# Side-chain swaps in a nanobody against a Bacillales ABM domain protein

The target is an ABM domain-containing protein from Bacillales: MSSYVFMALYRPKEGKAEELKRVLEDHVPRLREEGLITSRDTLKLQAADGTLIEIAEWKSKEAMEKAHVTPSIQEIWDRISELAELTNLSSLEEADAMFPNFKPF

The starting nanobody, numbered sequentially rather than by an antibody scheme, is: EVQLLESGGGLVQPGGSLRLSCAASGRTSSIAGIGWFRQAPGKGREFVATILWDEGITYYGDSVKGRFTISRDNSKNTAYLQMNSLRAEDTAVYYCAAGTNYLKLYTAAENFDYWGQGTQVTVSS

Predicted starting complex, target first:
Amino acid sequence: MSSYVFMALYRPKEGKAEELKRVLEDHVPRLREEGLITSRDTLKLQAADGTLIEIAEWKSKEAMEKAHVTPSIQEIWDRISELAELTNLSSLEEADAMFPNFKPF
Amino acid sequence: EVQLLESGGGLVQPGGSLRLSCAASGRTSSIAGIGWFRQAPGKGREFVATILWDEGITYYGDSVKGRFTISRDNSKNTAYLQMNSLRAEDTAVYYCAAGTNYLKLYTAAENFDYWGQGTQVTVSS
Repeated sequence: MSSYVFMALYRPKEGKAEELKRVLEDHVPRLREEGLITSRDTLKLQAADGTLIEIAEWKSKEAMEKAHVTPSIQEIWDRISELAELTNLSSLEEADAMFPNFKPF
Repeated sequence: EVQLLESGGGLVQPGGSLRLSCAASGRTSSIAGIGWFRQAPGKGREFVATILWDEGITYYGDSVKGRFTISRDNSKNTAYLQMNSLRAEDTAVYYCAAGTNYLKLYTAAENFDYWGQGTQVTVSS
């Protein structure tokens, strides 16, 4: 099937925001190295409440499935899970804004 | 808090079919995946099937692949397990489970945060 774009939202645990940002510096490069995402430019955004957002494009549903069983990806995902709680778009104040603004990170 | 309620278990003959339901309530917007596990008497809990909630990607245990199908209806916050070609060895208590972290591997029971109370499936002639 075709590619599709994902949006992942990470709420840093107390005191972990800087460490989480450092771990996320490696996340998209590792997905690209494993051949799981397309060459489309990615976005890294910070919401007003400190939630970190990654936007990138899976090559396919099969690539997404493969990520869940790829050891180098699982390693990074375990580190992210130690540092953050995943959340959804509706948890953000920005979800109600006509023209939401985000800081890059 | 997520609550899960299984239904649809029962007695069925070999070769028959059953459909299990797992109705989720509470903070259902936090669900990343719903899975089914089963436990036969004297055995450990066995992975049966998992569906990633938003994308619909599915994983199956080897013993059920090709016979069971997991699906979901997001409008009802319900996951289903269609069990076809049932065999005596499918007899077990079936548990549904919900995980809230998309980054977890949902074939392992320890990665699920919420569990139902189970529903009995008995396959006998």

All structures and binding effects described here are predicted by computation, not measured.

(1) Leu105Gln alters a CDR3 leucine of the nanobody that only grazes the target's His68 and Gln74. In silico, the variant's affinity declines relative to the baseline, the best design so far, which here is the starting nanobody. The variant cannot be placed reliably on the target, and the leucine's faint contacts do little to explain the loss.

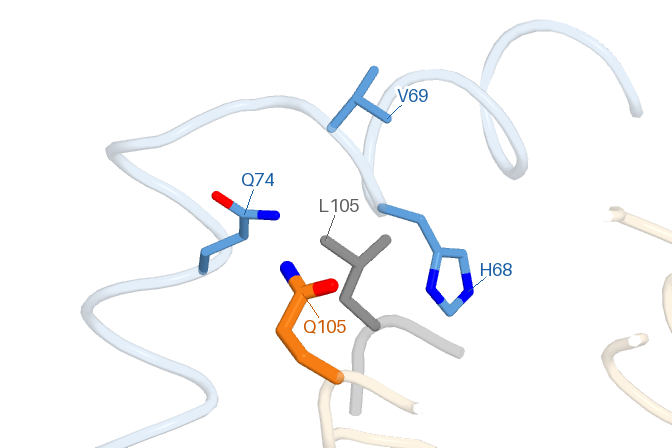
Leu105Gln beside target His68, Val69 and Gln74, with the old side chain gray, the new one orange and target residues blue. Each close-up shows one of several predicted models, with close polar atoms joined by dashes; the discussion ignores those that don't recur across predictions.

(2) Tyr59Asp replaces a CDR2 ring that brushes the target's helical Glu65 and His68. The variant's predicted affinity, set against the baseline, comes out far behind, and its pose is uncertain. Losing the ring while bringing a negative charge near Glu65 is a plausible cause.

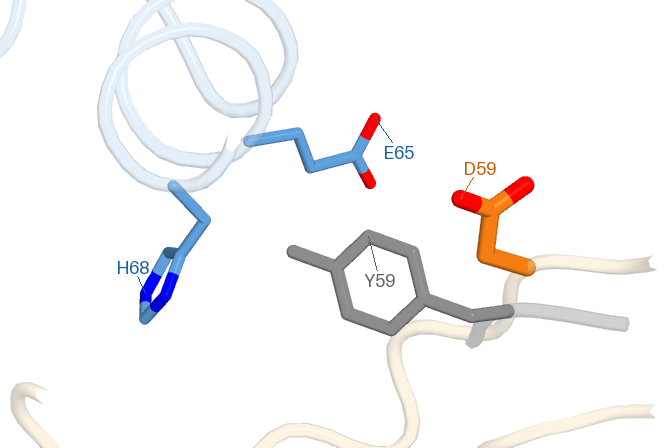
Tyr59Asp with target Glu65 and His68.

(3) Ala108Lys + Phe112Tyr changes two CDR3 residues with no steady hold on the target. Predicted status: affinity greatly diminished versus the baseline. No dependable pose emerges. Contacts cannot account for this, though the swaps might disturb the loop's own shape.

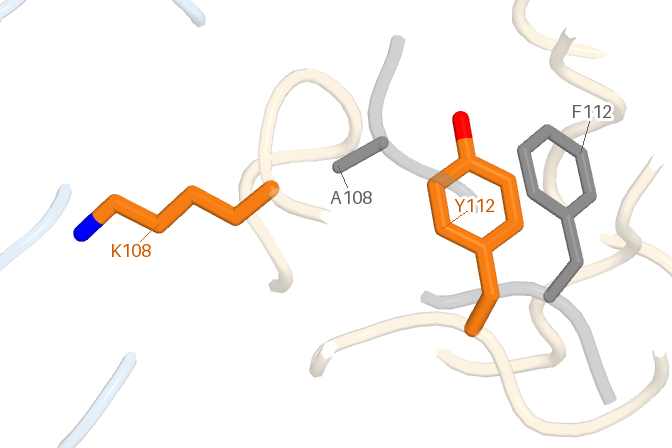
Ala108Lys + Phe112Tyr, with no target residue close enough to draw.

(4) Leu52Tyr + Glu55Gln + Asn101Arg spans CDR2 and CDR3. Leu52 skims target Met64 and His68, while Glu55 rests on Met64 and makes a backbone hydrogen bond to Lys61. Asn101 hydrogen-bonds to target Ser81 and lies against Leu86. In silico, affinity falls far below the baseline, leaving the binding geometry unresolved. Larger side chains at 52 and 101 may crowd the interface, but no swap is tested alone.

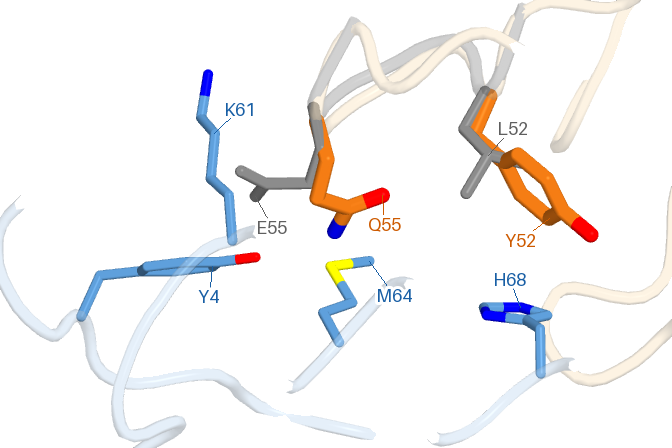
Glu55Gln and Leu52Tyr, laid onto the earlier design's pose, with target Tyr4, Lys61, Met64 and His68.

(5) Ser29Arg + Ile57Leu + Leu103Lys reaches all three CDRs. Ser29 grazes the target's loop residue Asn88, Ile57 leans on target Met64 and Glu65, and Leu103 nestles against target Trp77, Ile80 and Leu86. Computed affinity comes out far behind the baseline, without a trustworthy pose. A charged lysine in that hydrophobic patch is a likely liability, although the other swaps may contribute.

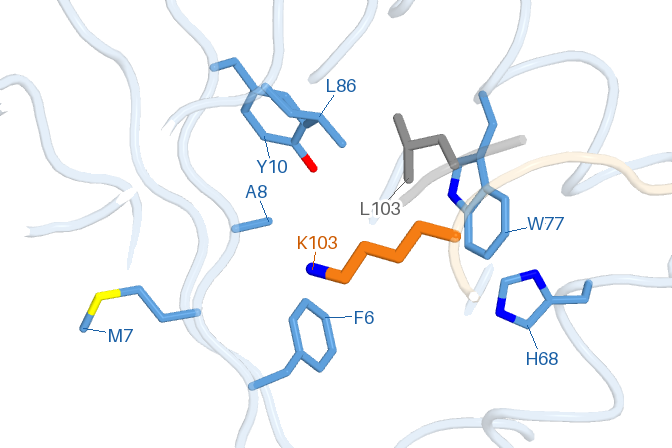
Leu103Lys with target Phe6, Met7, Ala8, Tyr10, His68, Trp77 and Leu86.

(6) Tyr59Ser + Leu103Gln removes the ring near target Glu65 and His68 and the leucine against target Trp77, Ile80 and Leu86. Predicted status: affinity sharply diminished versus the baseline. The complex is poorly defined. Both swaps give up nonpolar surface, so either could be responsible.

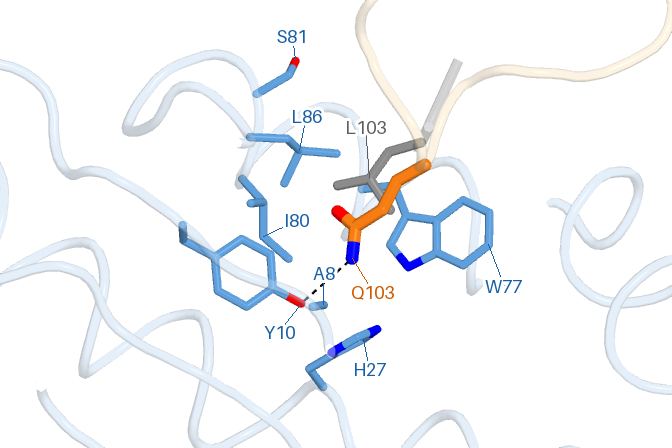
Leu103Gln with target Ala8, Tyr10, His27, Trp77, Ile80, Ser81 and Leu86.

(7) Leu105Met returns to the leucine that skims target His68 and Gln74. In silico, affinity declines relative to the baseline, and the pose is unreliable. Methionine is hydrophobic like leucine, so polarity alone does not seem to explain this position's preferences.

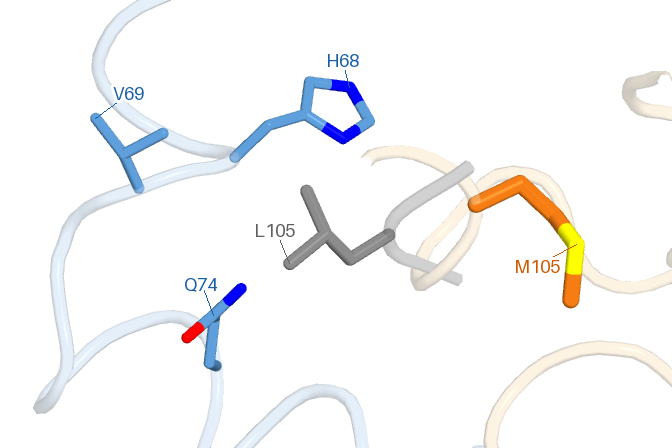
Leu105Met with target His68, Val69 and Gln74.

(8) Leu52Thr + Asn101Tyr + Leu103His changes a light contact with target Met64 and His68, the hydrogen bond to target Ser81, and the leucine in the target's hydrophobic patch. Predicted affinity comes out far behind the baseline, with no settled placement. Tyrosine may not reproduce the asparagine's bond, and histidine may be too polar for the patch, but the effects cannot be separated.

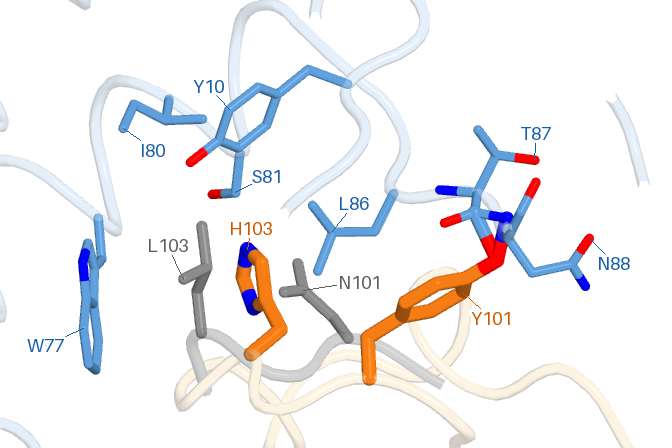
Leu103His and Asn101Tyr with target Tyr10, Trp77, Ile80, Ser81, Leu86, Thr87 and Asn88.

(9) Ser29Gln + Ile57Met + Leu103Ala alters the residues that meet target Asn88, the Met64 and Glu65 pair, and the Trp77 patch, respectively. Computed status: affinity much diminished versus the baseline. The pose is again doubtful. Alanine would leave much of the patch uncovered, which may be part of the cost.

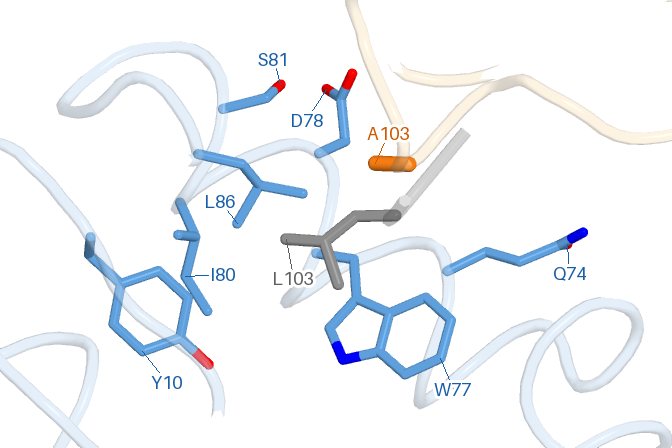
Leu103Ala with target Tyr10, Gln74, Trp77, Asp78, Ile80, Ser81 and Leu86.

(10) Ile57Tyr + Lys104Gly replaces the isoleucine on target Met64 and Glu65 and a CDR3 lysine that brushes target His68 and Ser81. In silico, affinity drops steeply from the baseline, and no clear binding mode appears. The ring may be too bulky, or glycine may loosen the loop.

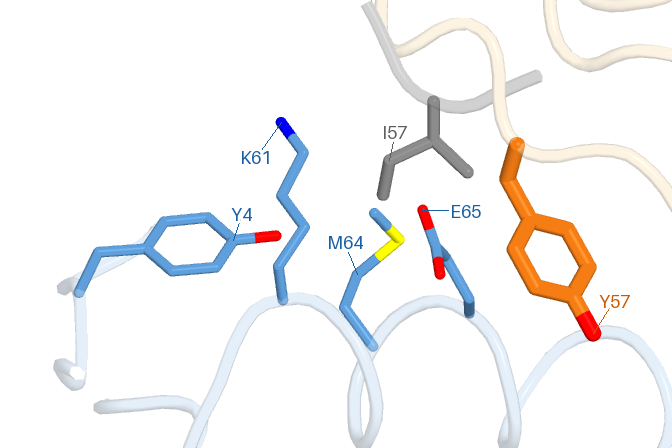
Ile57Tyr with target Tyr4, Lys61, Met64 and Glu65.

(11) Leu103Tyr changes only the leucine against target Trp77, Ile80 and Leu86. Predicted affinity comes out ahead, and this variant becomes the baseline. Tyr103 keeps those contacts and also reaches Tyr10 on a target strand, both touching it and hydrogen-bonding to it. The site appears to suit a ring that covers its nonpolar surface and carries a polar tip.

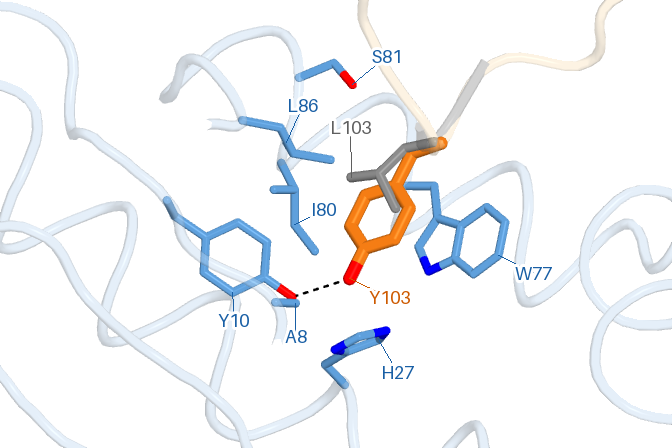
Leu103Tyr with target Ala8, Tyr10, His27, Trp77, Ile80, Ser81 and Leu86.

(12) Tyr103Ile replaces that tyrosine, which engages target Tyr10, Trp77, Ile80 and Leu86. Predicted status: affinity greatly diminished versus the baseline. The variant has no reliable pose. Isoleucine is shorter and lacks a hydroxyl, suggesting that hydrophobicity alone cannot substitute for the tyrosine's reach and hydrogen bond.

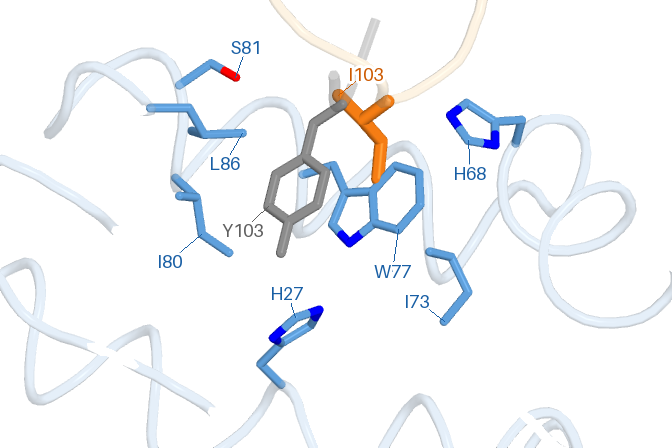
Tyr103Ile, laid onto the earlier design's pose, with target His27, His68, Ile73, Trp77, Ile80, Ser81 and Leu86.

(13) Glu55Trp + Ile57Asn + Asn101Met alters three contacting residues. In this baseline, Glu55 rests on target Met64, Ile57 on Lys61, Met64 and Glu65, and Asn101 bonds to Ser81 beside Leu86. In silico, affinity declines steeply, and the placement is uncertain. Lost nonpolar contact at 57, the missing amide at 101 and tryptophan's bulk are all candidate causes.

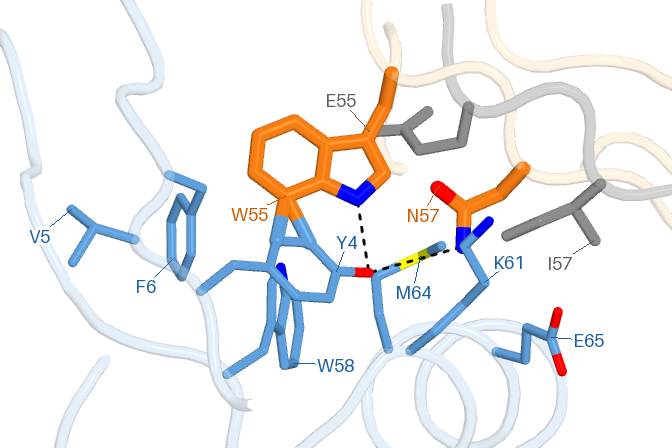
Glu55Trp and Ile57Asn with target Tyr4, Val5, Phe6, Trp58, Lys61, Met64 and Glu65.

(14) Ile57Gln + Tyr59His + Leu105Glu changes the same isoleucine, the tyrosine grazing target Glu65, and the leucine near target His68 and Gln74. Computed affinity comes out far behind the baseline, with no convincing pose. More polar CDR2 residues may cover the helix poorly, and Glu105 could be repelled by target Asp78.

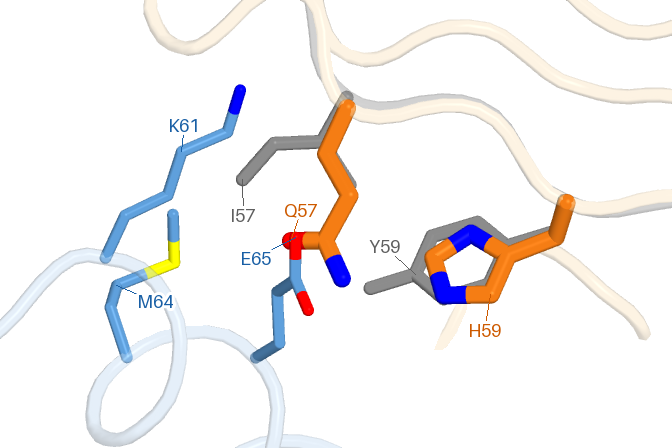
Ile57Gln and Tyr59His, laid onto the earlier design's pose, with target Lys61, Met64 and Glu65.

(15) Glu55Phe + Tyr106Val replaces the glutamate on target Met64 and a CDR3 tyrosine with no steady target contact. Predicted status: affinity improved over the baseline, so both swaps carry forward. Phe55 lies on Met64 and makes the backbone hydrogen bond to Lys61 seen in the starting design, while Val106 brushes target His68. The binder's Tyr59 now rests on target Glu65 and hydrogen-bonds to its backbone and to His68. A nonpolar neighbor may suit Met64, but the gain belongs to the pair.

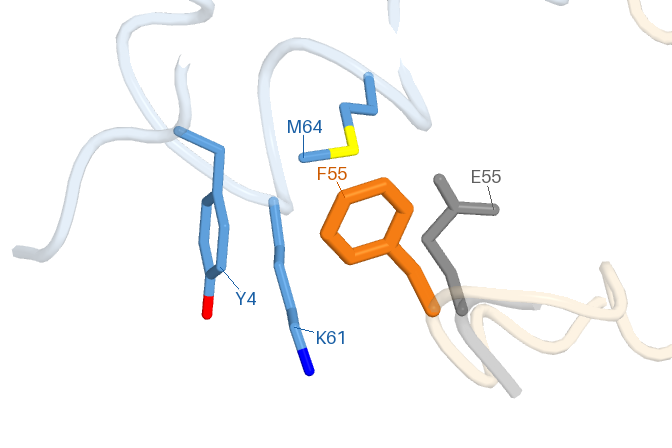
Glu55Phe with target Tyr4, Lys61 and Met64.

(16) Gly33Ala + Leu105Arg + Thr107Ser combines two positions lacking steady target contacts, in CDR1 and CDR3, with the leucine that grazes target His68 and Gln74. In silico, affinity improves, making this the new baseline. Arg105 lies along Gln74 and forms a salt bridge with target Asp78, while Ala33 and Ser107 still make no lasting contact. The binder's Tyr103 gains contact with target His27, and Tyr59 loses its bond to His68. The charge pair, unavailable to glutamine, methionine or glutamate, is the likeliest benefit, though it is not isolated.

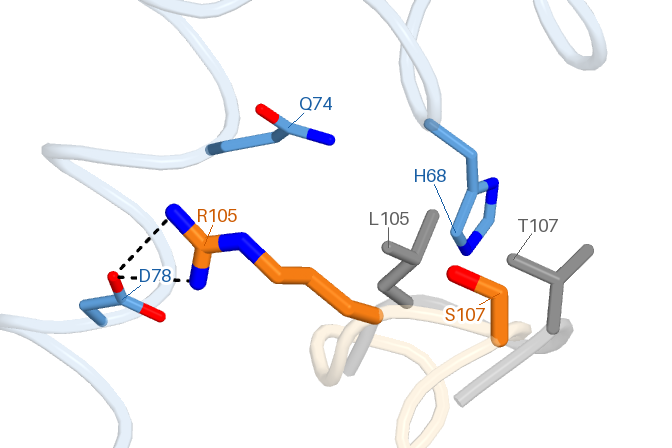
Leu105Arg and Thr107Ser with target His68, Gln74 and Asp78.

(17) Tyr103Trp + Val106Thr changes the tyrosine among target Tyr10, His27, Trp77, Ile80 and Leu86, and the valine now seated on target His68. Predicted affinity comes out far behind the baseline. Trp103 still hydrogen-bonds to Tyr10 and reaches target Ala8 and Trp58, but leaves His27 and Ile80. Thr106 only skims His68, and the binder's Tyr102 stops resting against it. The larger ring may fit poorly, or the weakened hold on His68 may matter.

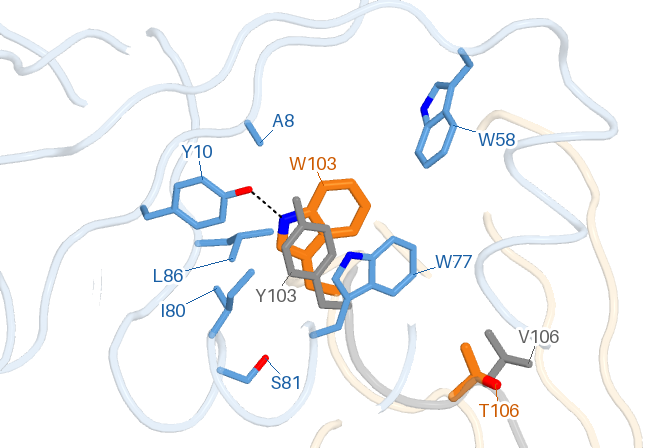
Tyr103Trp and Val106Thr with target Ala8, Tyr10, Trp58, Trp77, Ile80, Ser81 and Leu86.

(18) Phe55Met + Tyr59Phe alters two CDR2 rings. Phe55 touches target Tyr4 and Met64, with a backbone bond to Lys61. Tyr59 covers target Glu65, His68 and Val69 and bonds to the Glu65 backbone. Computed status: affinity improved over the baseline, and both swaps are kept. Met55 preserves its predecessor's contacts and also settles against Lys61. Phe59 covers the same residues without the hydrogen bond, and the binder's Tyr103 loses touch with target His27. The ring at 59 seems to matter more than its hydroxyl, and flexible methionine may fit the helix more closely.

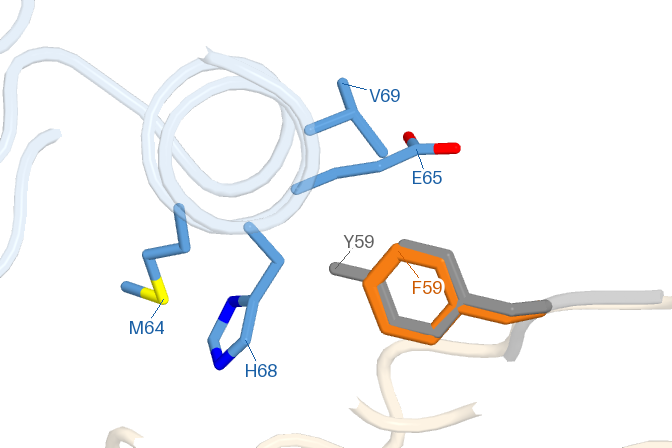
Tyr59Phe with target Met64, Glu65, His68 and Val69.

(19) Tyr103Trp + Arg105Gln replaces the tyrosine engaging target Tyr10, Trp77, Ile80 and Leu86, and the arginine on target Gln74 and Asp78. In silico, affinity falls far below the baseline. Trp103 keeps the Tyr10 bond and adds target Phe6, Ala8, His27 and Trp58, but again loses Ile80. Gln105 merely brushes Gln74, with no salt bridge, and the binder's Ile57 gains contact with target Lys61. Broader contact evidently fails to offset the losses, although tryptophan's own effect is never isolated.

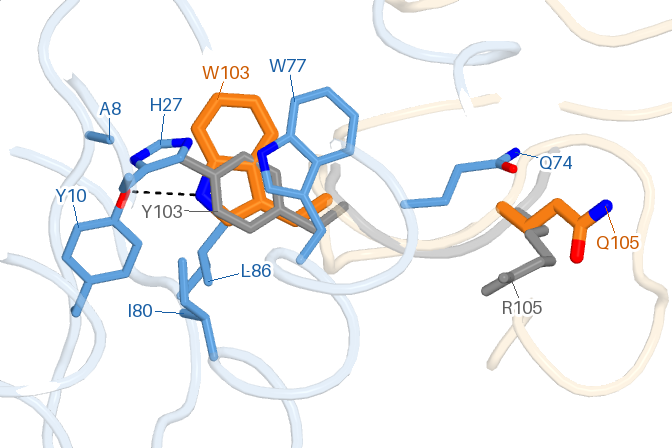
Tyr103Trp + Arg105Gln with target Ala8, Tyr10, His27, Gln74, Trp77, Ile80 and Leu86.

Variant 18 is the best design overall, with a confidently modelled interface and predicted affinity far above the starting nanobody's. It carries Gly33Ala + Glu55Met + Tyr59Phe + Leu103Tyr + Leu105Arg + Tyr106Val + Thr107Ser.

Its sequence is: EVQLLESGGGLVQPGGSLRLSCAASGRTSSIAAIGWFRQAPGKGREFVATILWDMGITFYGDSVKGRFTISRDNSKNTAYLQMNSLRAEDTAVYYCAAGTNYYKRVSAAENFDYWGQGTQVTVSS

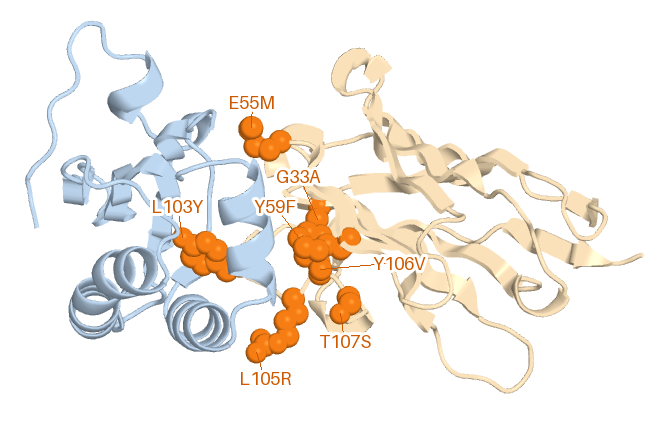
The final complex, with the target pale blue, the binder pale orange and side chains that differ from the start as orange spheres.

In CDR3, the predictions favor tyrosine at binder position 103, covering target Trp77, Ile80 and Leu86 while hydrogen-bonding to Tyr10. This is the only gain traced to a single swap. They also favor a long, positive side chain at 105 to pair with target Asp78, and keeping Asn101 for its bond to target Ser81.

Along the target helix from Lys61 to Val69, the predictions favor mostly nonpolar cover: methionine at binder position 55, isoleucine at 57 and a ring at 59. Leu52, Tyr102 and Val106 of the binder gather around target His68, with Tyr102 adding a backbone hydrogen bond.

The predictions disfavor aspartate at 59, isoleucine at 103, and glutamine or methionine at 105. Evidence from combined swaps also cautions against small, charged, strongly polar or oversized residues at 103, against replacing Ile57 or Asn101, and against changing Ala108 and Phe112 together, even though neither steadily touches the target.